User: The target is a bacterial CSD domain-containing protein.

Target sequence: MYGLLAIFWSLGFLSIIGYVYGRKIKRNFRGETGTIKWFDPSKGYGFLIRDKGGDLFVHLRSVQSQDRRKLKENTRVRFSVENTEKGPQAENIKII

Starting nanobody, numbered sequentially along the chain: EVQLVESGGGLVQAGGSLRLSCVASGITIRNNLMAWYRQPPGNERDWVATIAPRIILYADSVKGRFTVSRDNAKNTLYLQMNSLEPEDTATYYCWDYQKNIWGQGTLVTVSS

In silico complex, binder last:
């Protein structure tokens, strides 16, 4: 009984720590970085230039609603790349 | 009413060149995101190239050999295909992102 309660508290504490550090680690290790070349919310798309080189398509849906009007030329972003039937595109775009 | 019509396909020897045209009507292509796709016989449609304002992108398989461009005065999208290989044999389609419309395609056959 006592050991199970101690395990429960430890798991809860580790879950909070893992949540906080997991969000930081996930943000820092996921994807690559680049710079918005242009983005037009009214057209529903734009493009970024990858730090690794090359332009990459940005769909409106890959940008959180609150960020869509903030993606101006030269905005720095973090993103992942998905290869789709329509070509490669940026996903999970976050302003950094 | 809105149409994309591809032309310029045909039979060509490996190493040869072709220029495809995609004439748009009912839509102005200036500043649109447009693309070329191809469908090899018995296979799925593959992306080839994309053009948009200040943007030109190519699939790795065609980089250095194909060039996409457009003539706004003629409302026409082009695909210049050089150094053609038998693996480039396909029906080539143009596509407009905004209206999500496709042309009927033009067949390119590259023989050995």
């Amino acid at each position: 009984m006592y050991g199970l309660l101690a395990i429960f508290w430890s798991l809860g504490f580790l879950s909070i720590i893992g949540y906080v550090y997991g969000r930081k680690i996930k943000r820092n290790f996921r994807g690559e970085t680049g710079t918005i070349k242009w983005f037009d919310p009214s057209k529903g798309y734009g493009f970024l230039i990858r730090d690794k080189g090359g332009d990459l398509f940005v769909h409106l849906r890959s940008v959180q609603s609150q960020d869509r009007r903030k993606l101006k030329e030269n905005t720095r972003v973090r993103f992942s790349v998905e290869n789709t039937e329509k070509g490669p595109q940026a996903e999970n775009i976050k302003i950094i | 009413e809105v149409q994309l019509v591809e032309s310029g396909g045909g039979l060509v020897q490996a190493g040869g060149s072709l220029r495809l045209s995609c004439v748009a009507s009912g839509i102005t292509i200036r500043n649109n995101l447009m693309a070329w796709y191809r469908q090899p016989p018995g296979n799925e449609r593959d992306w080839v190239a994309t053009i948009a304002p200040r943007i030109i992108l190519y699939a790795d398989s065609v980089k250095g050999r194909f060039t996409v461009s457009r003539d706004n005065a003629k409302n026409t999208l082009y695909l210049q295909m050089n150094s053609l290989e038998p693996e480039d044999t396909a029906t080539y389609y143009c596509w407009d992102y905004q209206k999500n419309i496709w042309g009927q395609g033009t067949l390119v056959t590259v023989s050995s």

All structures and outcomes here are computed by comparing modelled interfaces, and none is measured.

Characterise the binding outcome of I55L, in the binder's CDR2.

Expert: Predicted binding is impaired, so the starting design remains the current lead. Binder Ile55 rests against the target's Lys37, Trp38, Phe47 and Asp55, whereas the leucine variant has no reliable pose. Leucine is equally hydrophobic but branches farther from the backbone, which suggests that shape matters here.

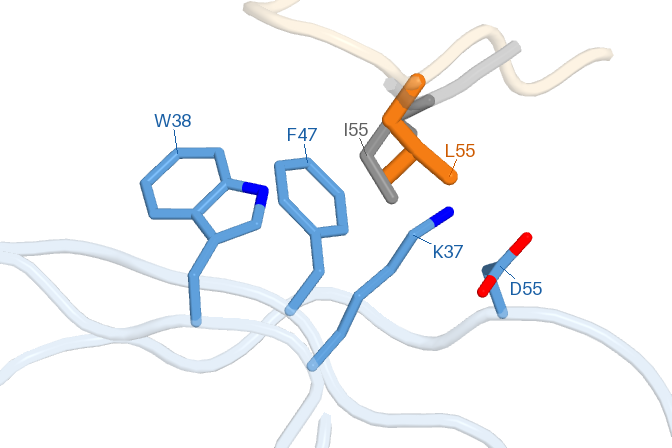
Binder replacement I55L beside target Lys37, Trp38, Phe47 and Asp55, with the old side chain gray, the new one orange and target residues blue. Throughout, dashed lines are the polar contacts of just the one model drawn; the text goes by what most predictions agree on, which may be fewer bonds.

User: Is the variant with A52S and R54A, both in CDR2, worse at binding than the current lead?

Expert: Yes, it is predicted to be far worse. Binder Ala52 touches target Phe47, while binder Arg54 lies against target Trp38 and hydrogen-bonds through its backbone to target Lys37. The variant cannot be placed with confidence. A hydroxyl beside an aromatic ring could be unfavorable, as could losing arginine's long side chain, but the effects cannot be separated.

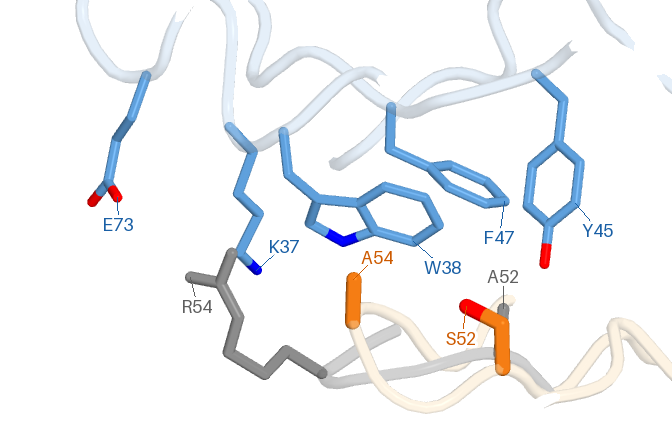
A52S and R54A, laid onto the earlier pose, near target Lys37, Trp38, Tyr45 and Phe47.

User: Does the binder attach better after L33Y in CDR1 together with I55L?

Expert: No, the prediction is much weaker attachment. Binder Leu33 nestles among the target's Tyr45, Phe47 and Phe57, with a backbone hydrogen bond to Tyr45. No dependable pose emerges for the variant. Tyrosine may be too bulky for this aromatic cluster, although I55L already does harm alone.

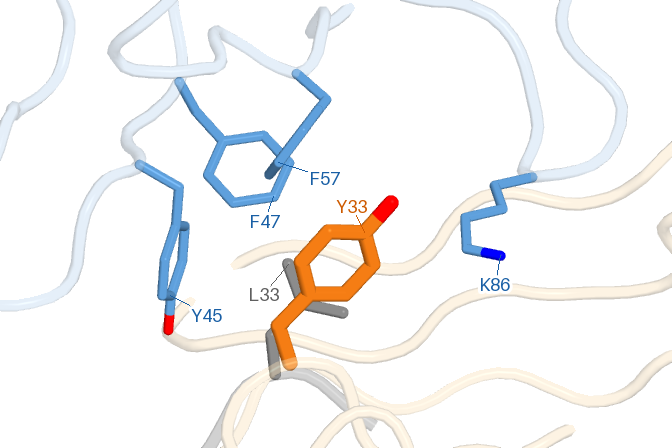
L33Y with target Tyr45, Phe47, Phe57 and Lys86.

User: Characterise the outcome of I55V with I56L, both in CDR2.

Expert: Predicted binding improves, and this becomes the current lead. Binder Val55 still meets target Phe47 and Asp55, but gives up isoleucine's contacts with Lys37 and Trp38. Binder position 56 has no stable contact before or after. Valine keeps isoleucine's branching next to the backbone and may fit more easily, though neither replacement can be credited alone.

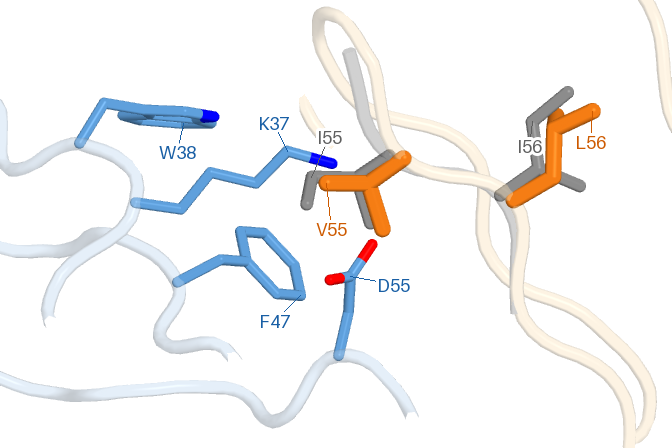
I55V and I56L with target Lys37, Trp38, Phe47 and Asp55.

User: Is the variant with N32L in CDR1 and V55D worse than the current lead?

Expert: Yes, far worse in the model. The new binder aspartate forms a salt bridge with target Lys37 and a hydrogen bond to Trp38, but sits close to the target's own negative Asp55. Binder Pro53 loses its hold on target Trp38, and binder Leu32 lacks asparagine's faint contact with target Tyr45. Repulsion and the lost proline contacts may outweigh the new bonds.

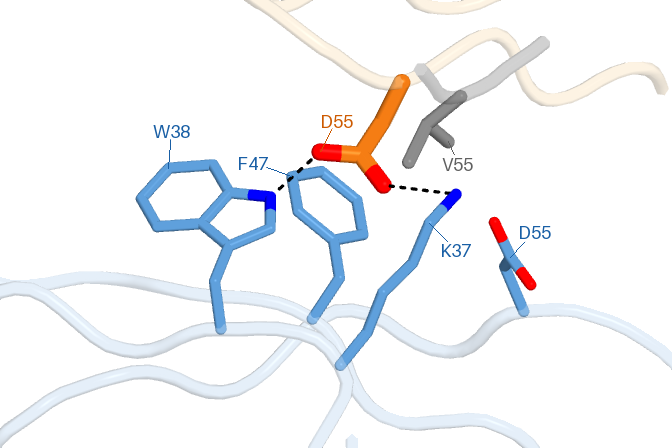
V55D with target Lys37, Trp38, Phe47 and Asp55.

User: Does the binder attach better after R54Y and L57R in CDR2?

Expert: No, it is expected to attach far less well. In the current lead, binder Arg54 lies along target Lys37, and binder Leu57 covers target Phe47 and Asp55. The variant's placement is uncertain. A charge at position 57 might seem to complement the aspartate, but may suit the phenylalanine ring less well than leucine does. Tyrosine could also contribute to the loss.

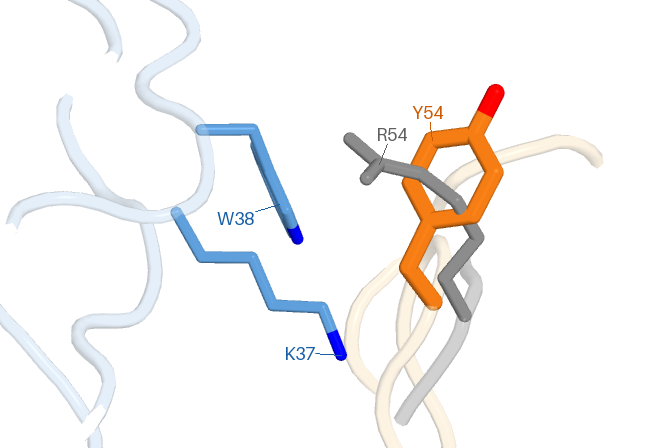
R54Y with target Lys37 and Trp38.

User: Characterise the outcome of N32R with L57Y.

Expert: Modelled binding is impaired. Binder Tyr57 keeps the contacts with target Phe47 and Asp55, reaches target Leu56 and Pro88, and hydrogen-bonds to the Pro88 backbone. Binder Arg54 also gains a hydrogen bond to the backbone of target Lys37, while binder Arg32 finds no lasting partner in place of asparagine's light touch on target Tyr45. These mostly added contacts do not explain the decline.

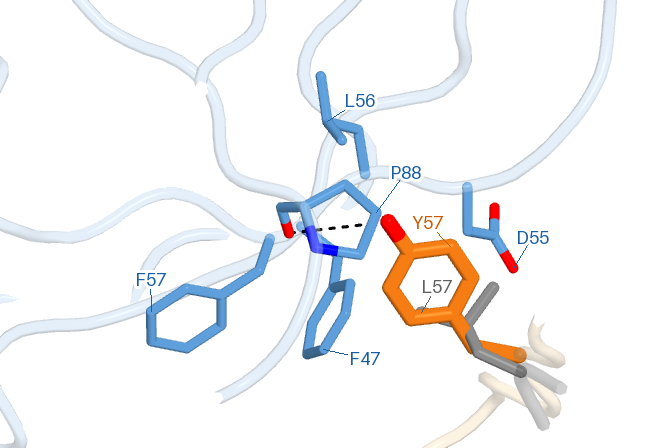
L57Y with target Phe47, Asp55, Leu56, Phe57 and Pro88.

User: Is the P53G variant, in CDR2, worse than the current lead?

Expert: Yes, by a large predicted margin. Binder Pro53 sits against target Trp38 and forms a backbone hydrogen bond to it. Glycine keeps neither interaction, and the backbone hydrogen bond from binder Arg54 to target Lys37 disappears too. Proline probably both offers a surface to the tryptophan and holds the loop in shape.

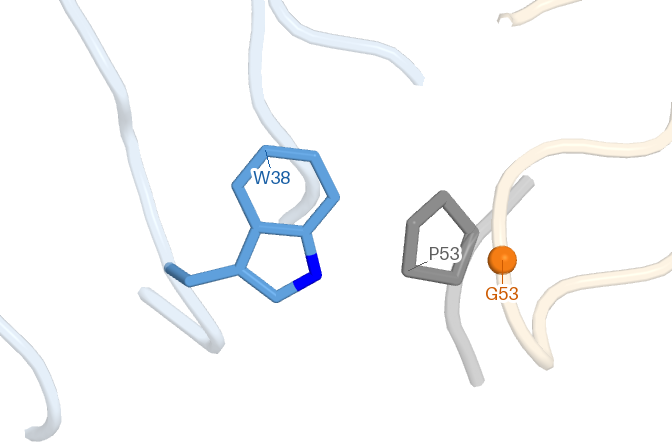
P53G with target Trp38.

User: Does the binder attach better after Y97I in CDR3?

Expert: No, predicted attachment is much weaker. Binder Tyr97 lies against target Tyr45 and Phe57 and hydrogen-bonds to His59. Isoleucine makes no consistent contact. Hydrophobicity alone seems insufficient here, where the reach and flat face of a ring may be needed.

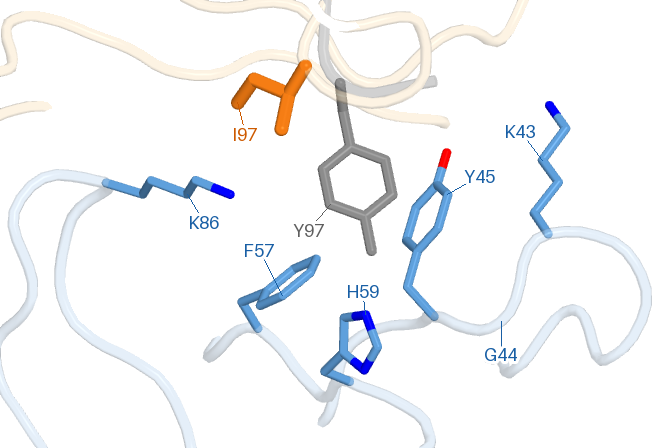
Y97I near target Lys43, Tyr45, Phe57 and His59.

User: Characterise the outcome of W95Q in CDR3.

Expert: Predicted binding improves, so Gln95 joins the current lead. Binder Trp95 leans on target Lys86, whereas glutamine has no persistent contact. The hydrogen bond from binder framework Tyr37 to the Lys86 backbone also goes. The contacts do not account for the gain, though removing a bulky ring might let the rest of the interface settle.

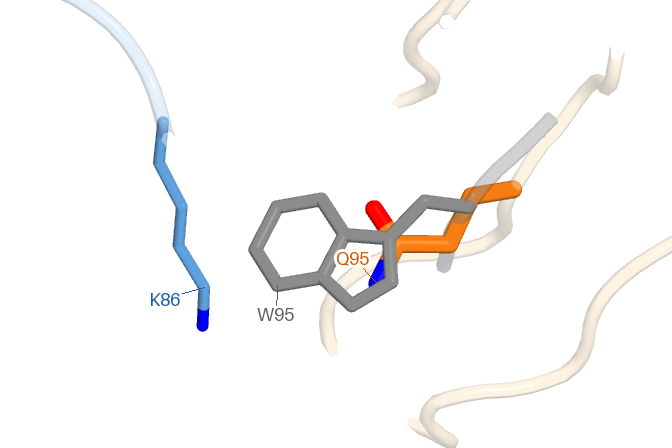
W95Q with target Lys86.

User: Is the variant with V55Y and L57K worse than the current lead?

Expert: Yes, the model makes it far worse. Binder Val55 and Leu57 share the patch formed by target Phe47 and Asp55, and replacing both leaves no trustworthy pose. A large ring and a charged chain may be poor substitutes for compact hydrocarbons, but this round cannot divide the blame.

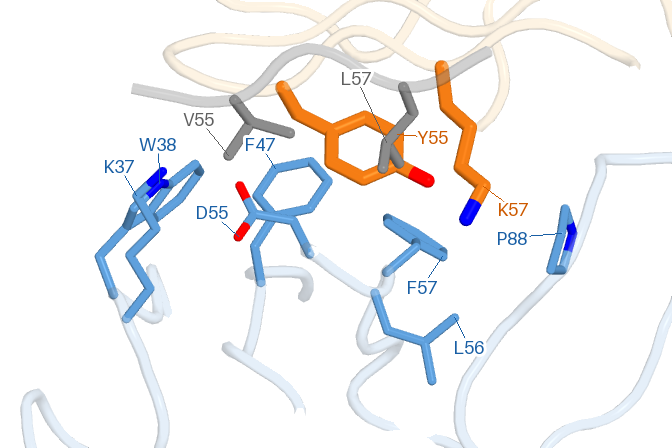
V55Y and L57K near target Lys37, Trp38, Phe47 and Asp55.

User: Does the binder attach better after P53F and L57H?

Expert: No, it is predicted to attach far less well. Binder Pro53 engages target Trp38, and binder Leu57 meets target Phe47 and Asp55, but the variant has no well-defined position on the target. Phenylalanine lacks proline's backbone constraint, echoing the glycine round, and histidine is more polar than leucine. Either could be responsible.

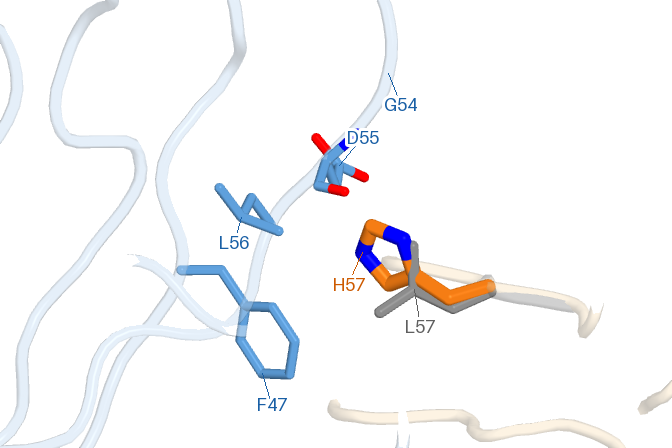
L57H, laid onto the earlier pose, with target Phe47, Gly54, Asp55 and Leu56.

User: Characterise the outcome of V55L.

Expert: Predicted binding is severely impaired. Valine's fit against target Phe47 and Asp55 gives way to an unreliable pose. Leucine has now lost to both isoleucine and valine in single replacements, which supports a preference for branching close to the backbone at binder position 55.

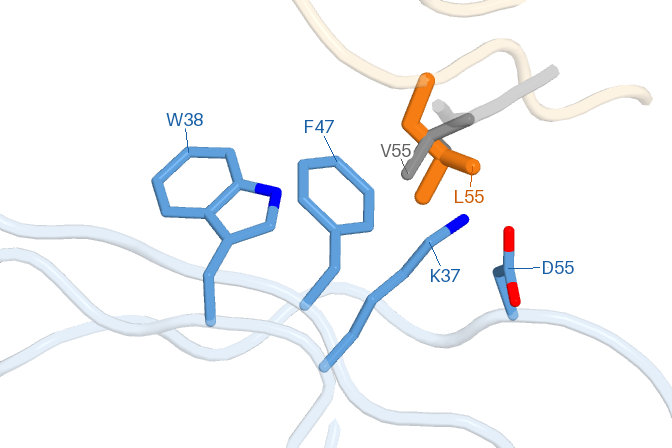
V55L with target Lys37, Trp38, Phe47 and Asp55.

User: Is the variant with L56S and Y97E worse than the current lead?

Expert: Yes, far worse by prediction. Binder Glu97 forms a salt bridge with target Lys86, abandoning tyrosine's contacts with Tyr45 and Phe57, although binder Gln98 now touches that Tyr45. Binder Ser56 loses only a marginal contact with target Asp55. Given the Y97I result, the missing ring is the likelier cause.

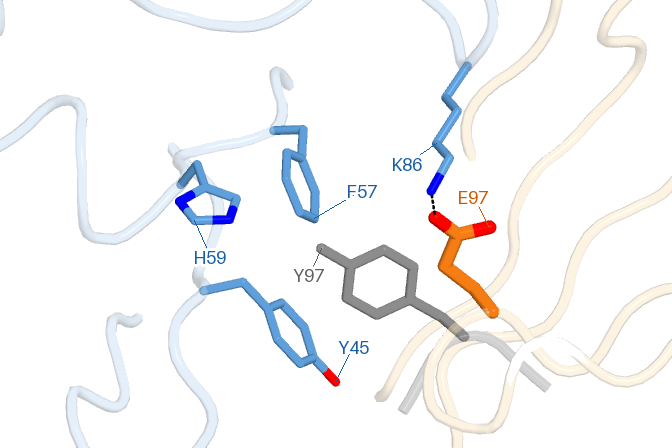
Y97E with target Tyr45, Phe57, His59 and Lys86.

User: Does the binder attach better after L57K alone?

Expert: No, much weaker attachment is expected. Binder Leu57 covers target Phe47 and Asp55, while the lysine variant yields no convincing pose. This replacement is therefore enough for a large loss without V55Y. Even with an aspartate nearby, the site seems to favor hydrophobic cover over a positive charge.

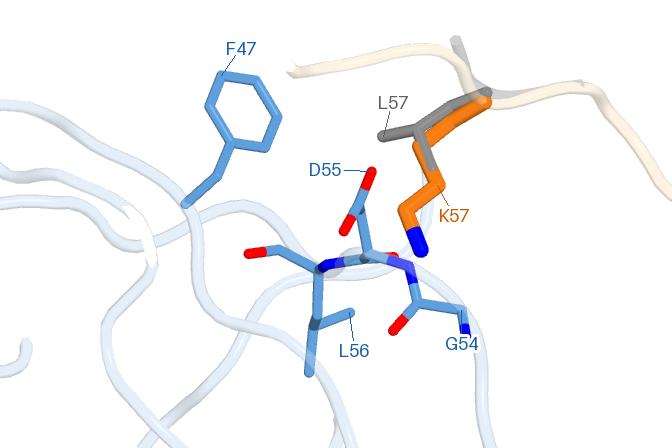
L57K, laid onto the earlier pose, with target Phe47, Gly54, Asp55 and Leu56.

User: Characterise the outcome of N31H in CDR1 with Q98D in CDR3.

Expert: Modelled binding improves, and both enter the current lead. Binder Asn31 only grazes target Lys43, whereas His31 makes a backbone hydrogen bond to it. Binder Gln98 simply rests on that lysine, but Asp98 adds a salt bridge, and also touches and hydrogen-bonds to target Tyr45. The acid plausibly suits this spot because it meets both a positive charge and a hydrogen-bond donor, though the two replacements are not separated.

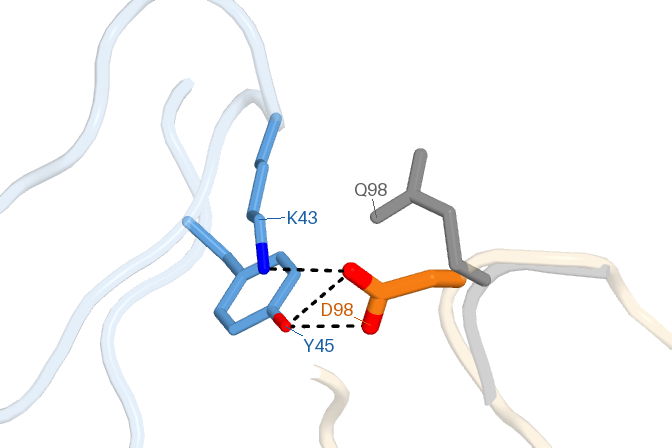
Q98D with target Lys43 and Tyr45.

User: Is the L33E variant worse than the current lead?

Expert: Yes, it is computed to be far worse. Binder Leu33 sits among target Tyr45, Phe47 and Phe57, and with glutamate the model finds no secure placement. Burying a negative charge against aromatic rings is probably costly.

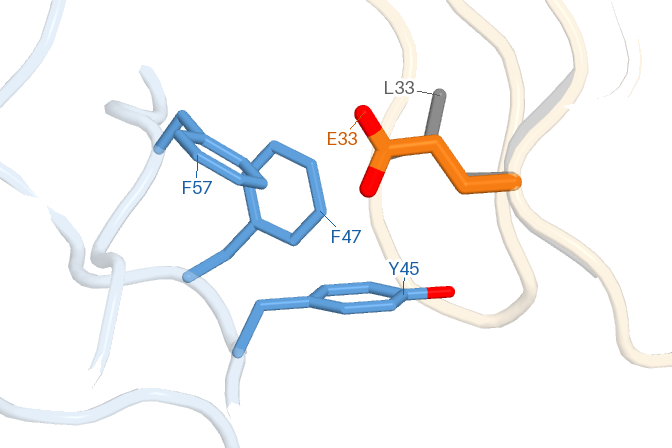
L33E, laid onto the earlier pose, with target Tyr45, Phe47 and Phe57.

User: Does the binder attach better after L33K and D98A?

Expert: No, it is predicted to attach less well, and the current lead stays. Binder Lys33 preserves leucine's backbone hydrogen bond and its contacts with target Tyr45, Phe47 and Phe57, perhaps using its long hydrocarbon stem. Binder Ala98 loses all of aspartate's interactions with target Lys43 and Tyr45. That points to position 98, although a cost from lysine cannot be excluded.

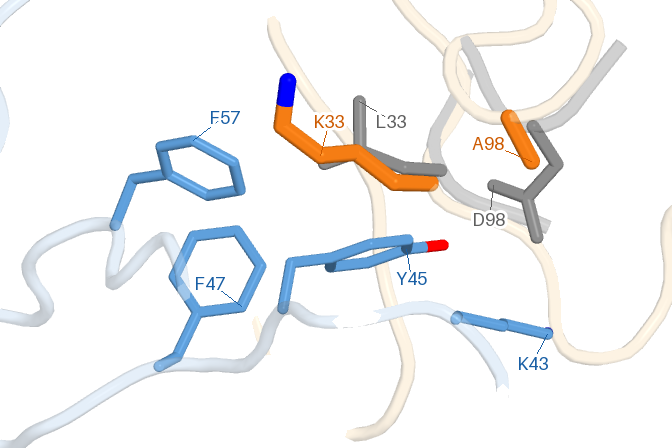
L33K and D98A with target Lys43, Tyr45, Phe47 and Phe57.

User: Which design is best overall, and what does this target want from a binder?

Expert: The best design carries N31H, I55V, I56L, W95Q and Q98D. Its predicted binding is far better than the starting design's, and its interface is modelled with confidence.

Final sequence: EVQLVESGGGLVQAGGSLRLSCVASGITIRHNLMAWYRQPPGNERDWVATIAPRVLLYADSVKGRFTVSRDNAKNTLYLQMNSLEPEDTATYYCQDYDKNIWGQGTLVTVSS

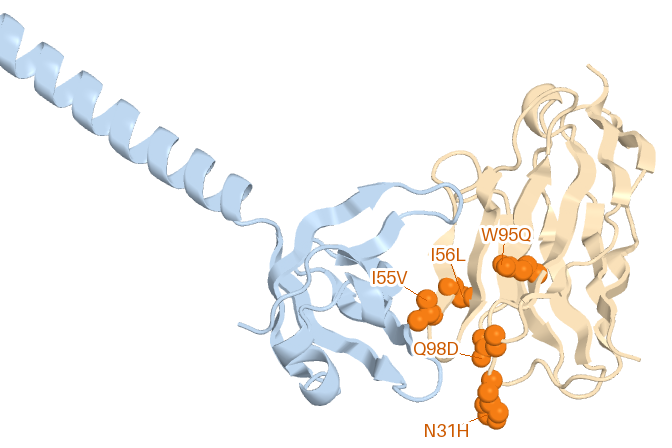
The whole final complex, with the target pale blue, the binder pale orange and side chains that differ from the start as orange spheres.

The predictions favor well-fitted cover for the target's aromatic strand residues. On the binder, that means Leu33 against Tyr45, Phe47 and Phe57, the ring of Tyr97 against Tyr45 and Phe57, and Pro53 against Trp38. Binder Ala52, Val55 and Leu57 surround target Phe47, with position 55 apparently preferring a compact hydrophobic side chain branched next to the backbone.

Polar contacts appear to work around this core. Binder Arg54 hydrogen-bonds to target Lys37, while binder Asp98 and the backbone of His31 engage target Lys43. Binder framework Tyr37 and Trp47 rest on target Lys86, with Trp47 also reaching Gly87 and Pro88, though neither is varied here. At binder position 95, glutamine is favored over tryptophan despite making less contact.

The predictions argue against leucine at binder position 55, lysine at 57, glutamate at 33, and removing the proline at 53 or the ring at 97. They also give no support to trading hydrophobic cover for a salt bridge: the favored one, from Asp98, is added with the core intact.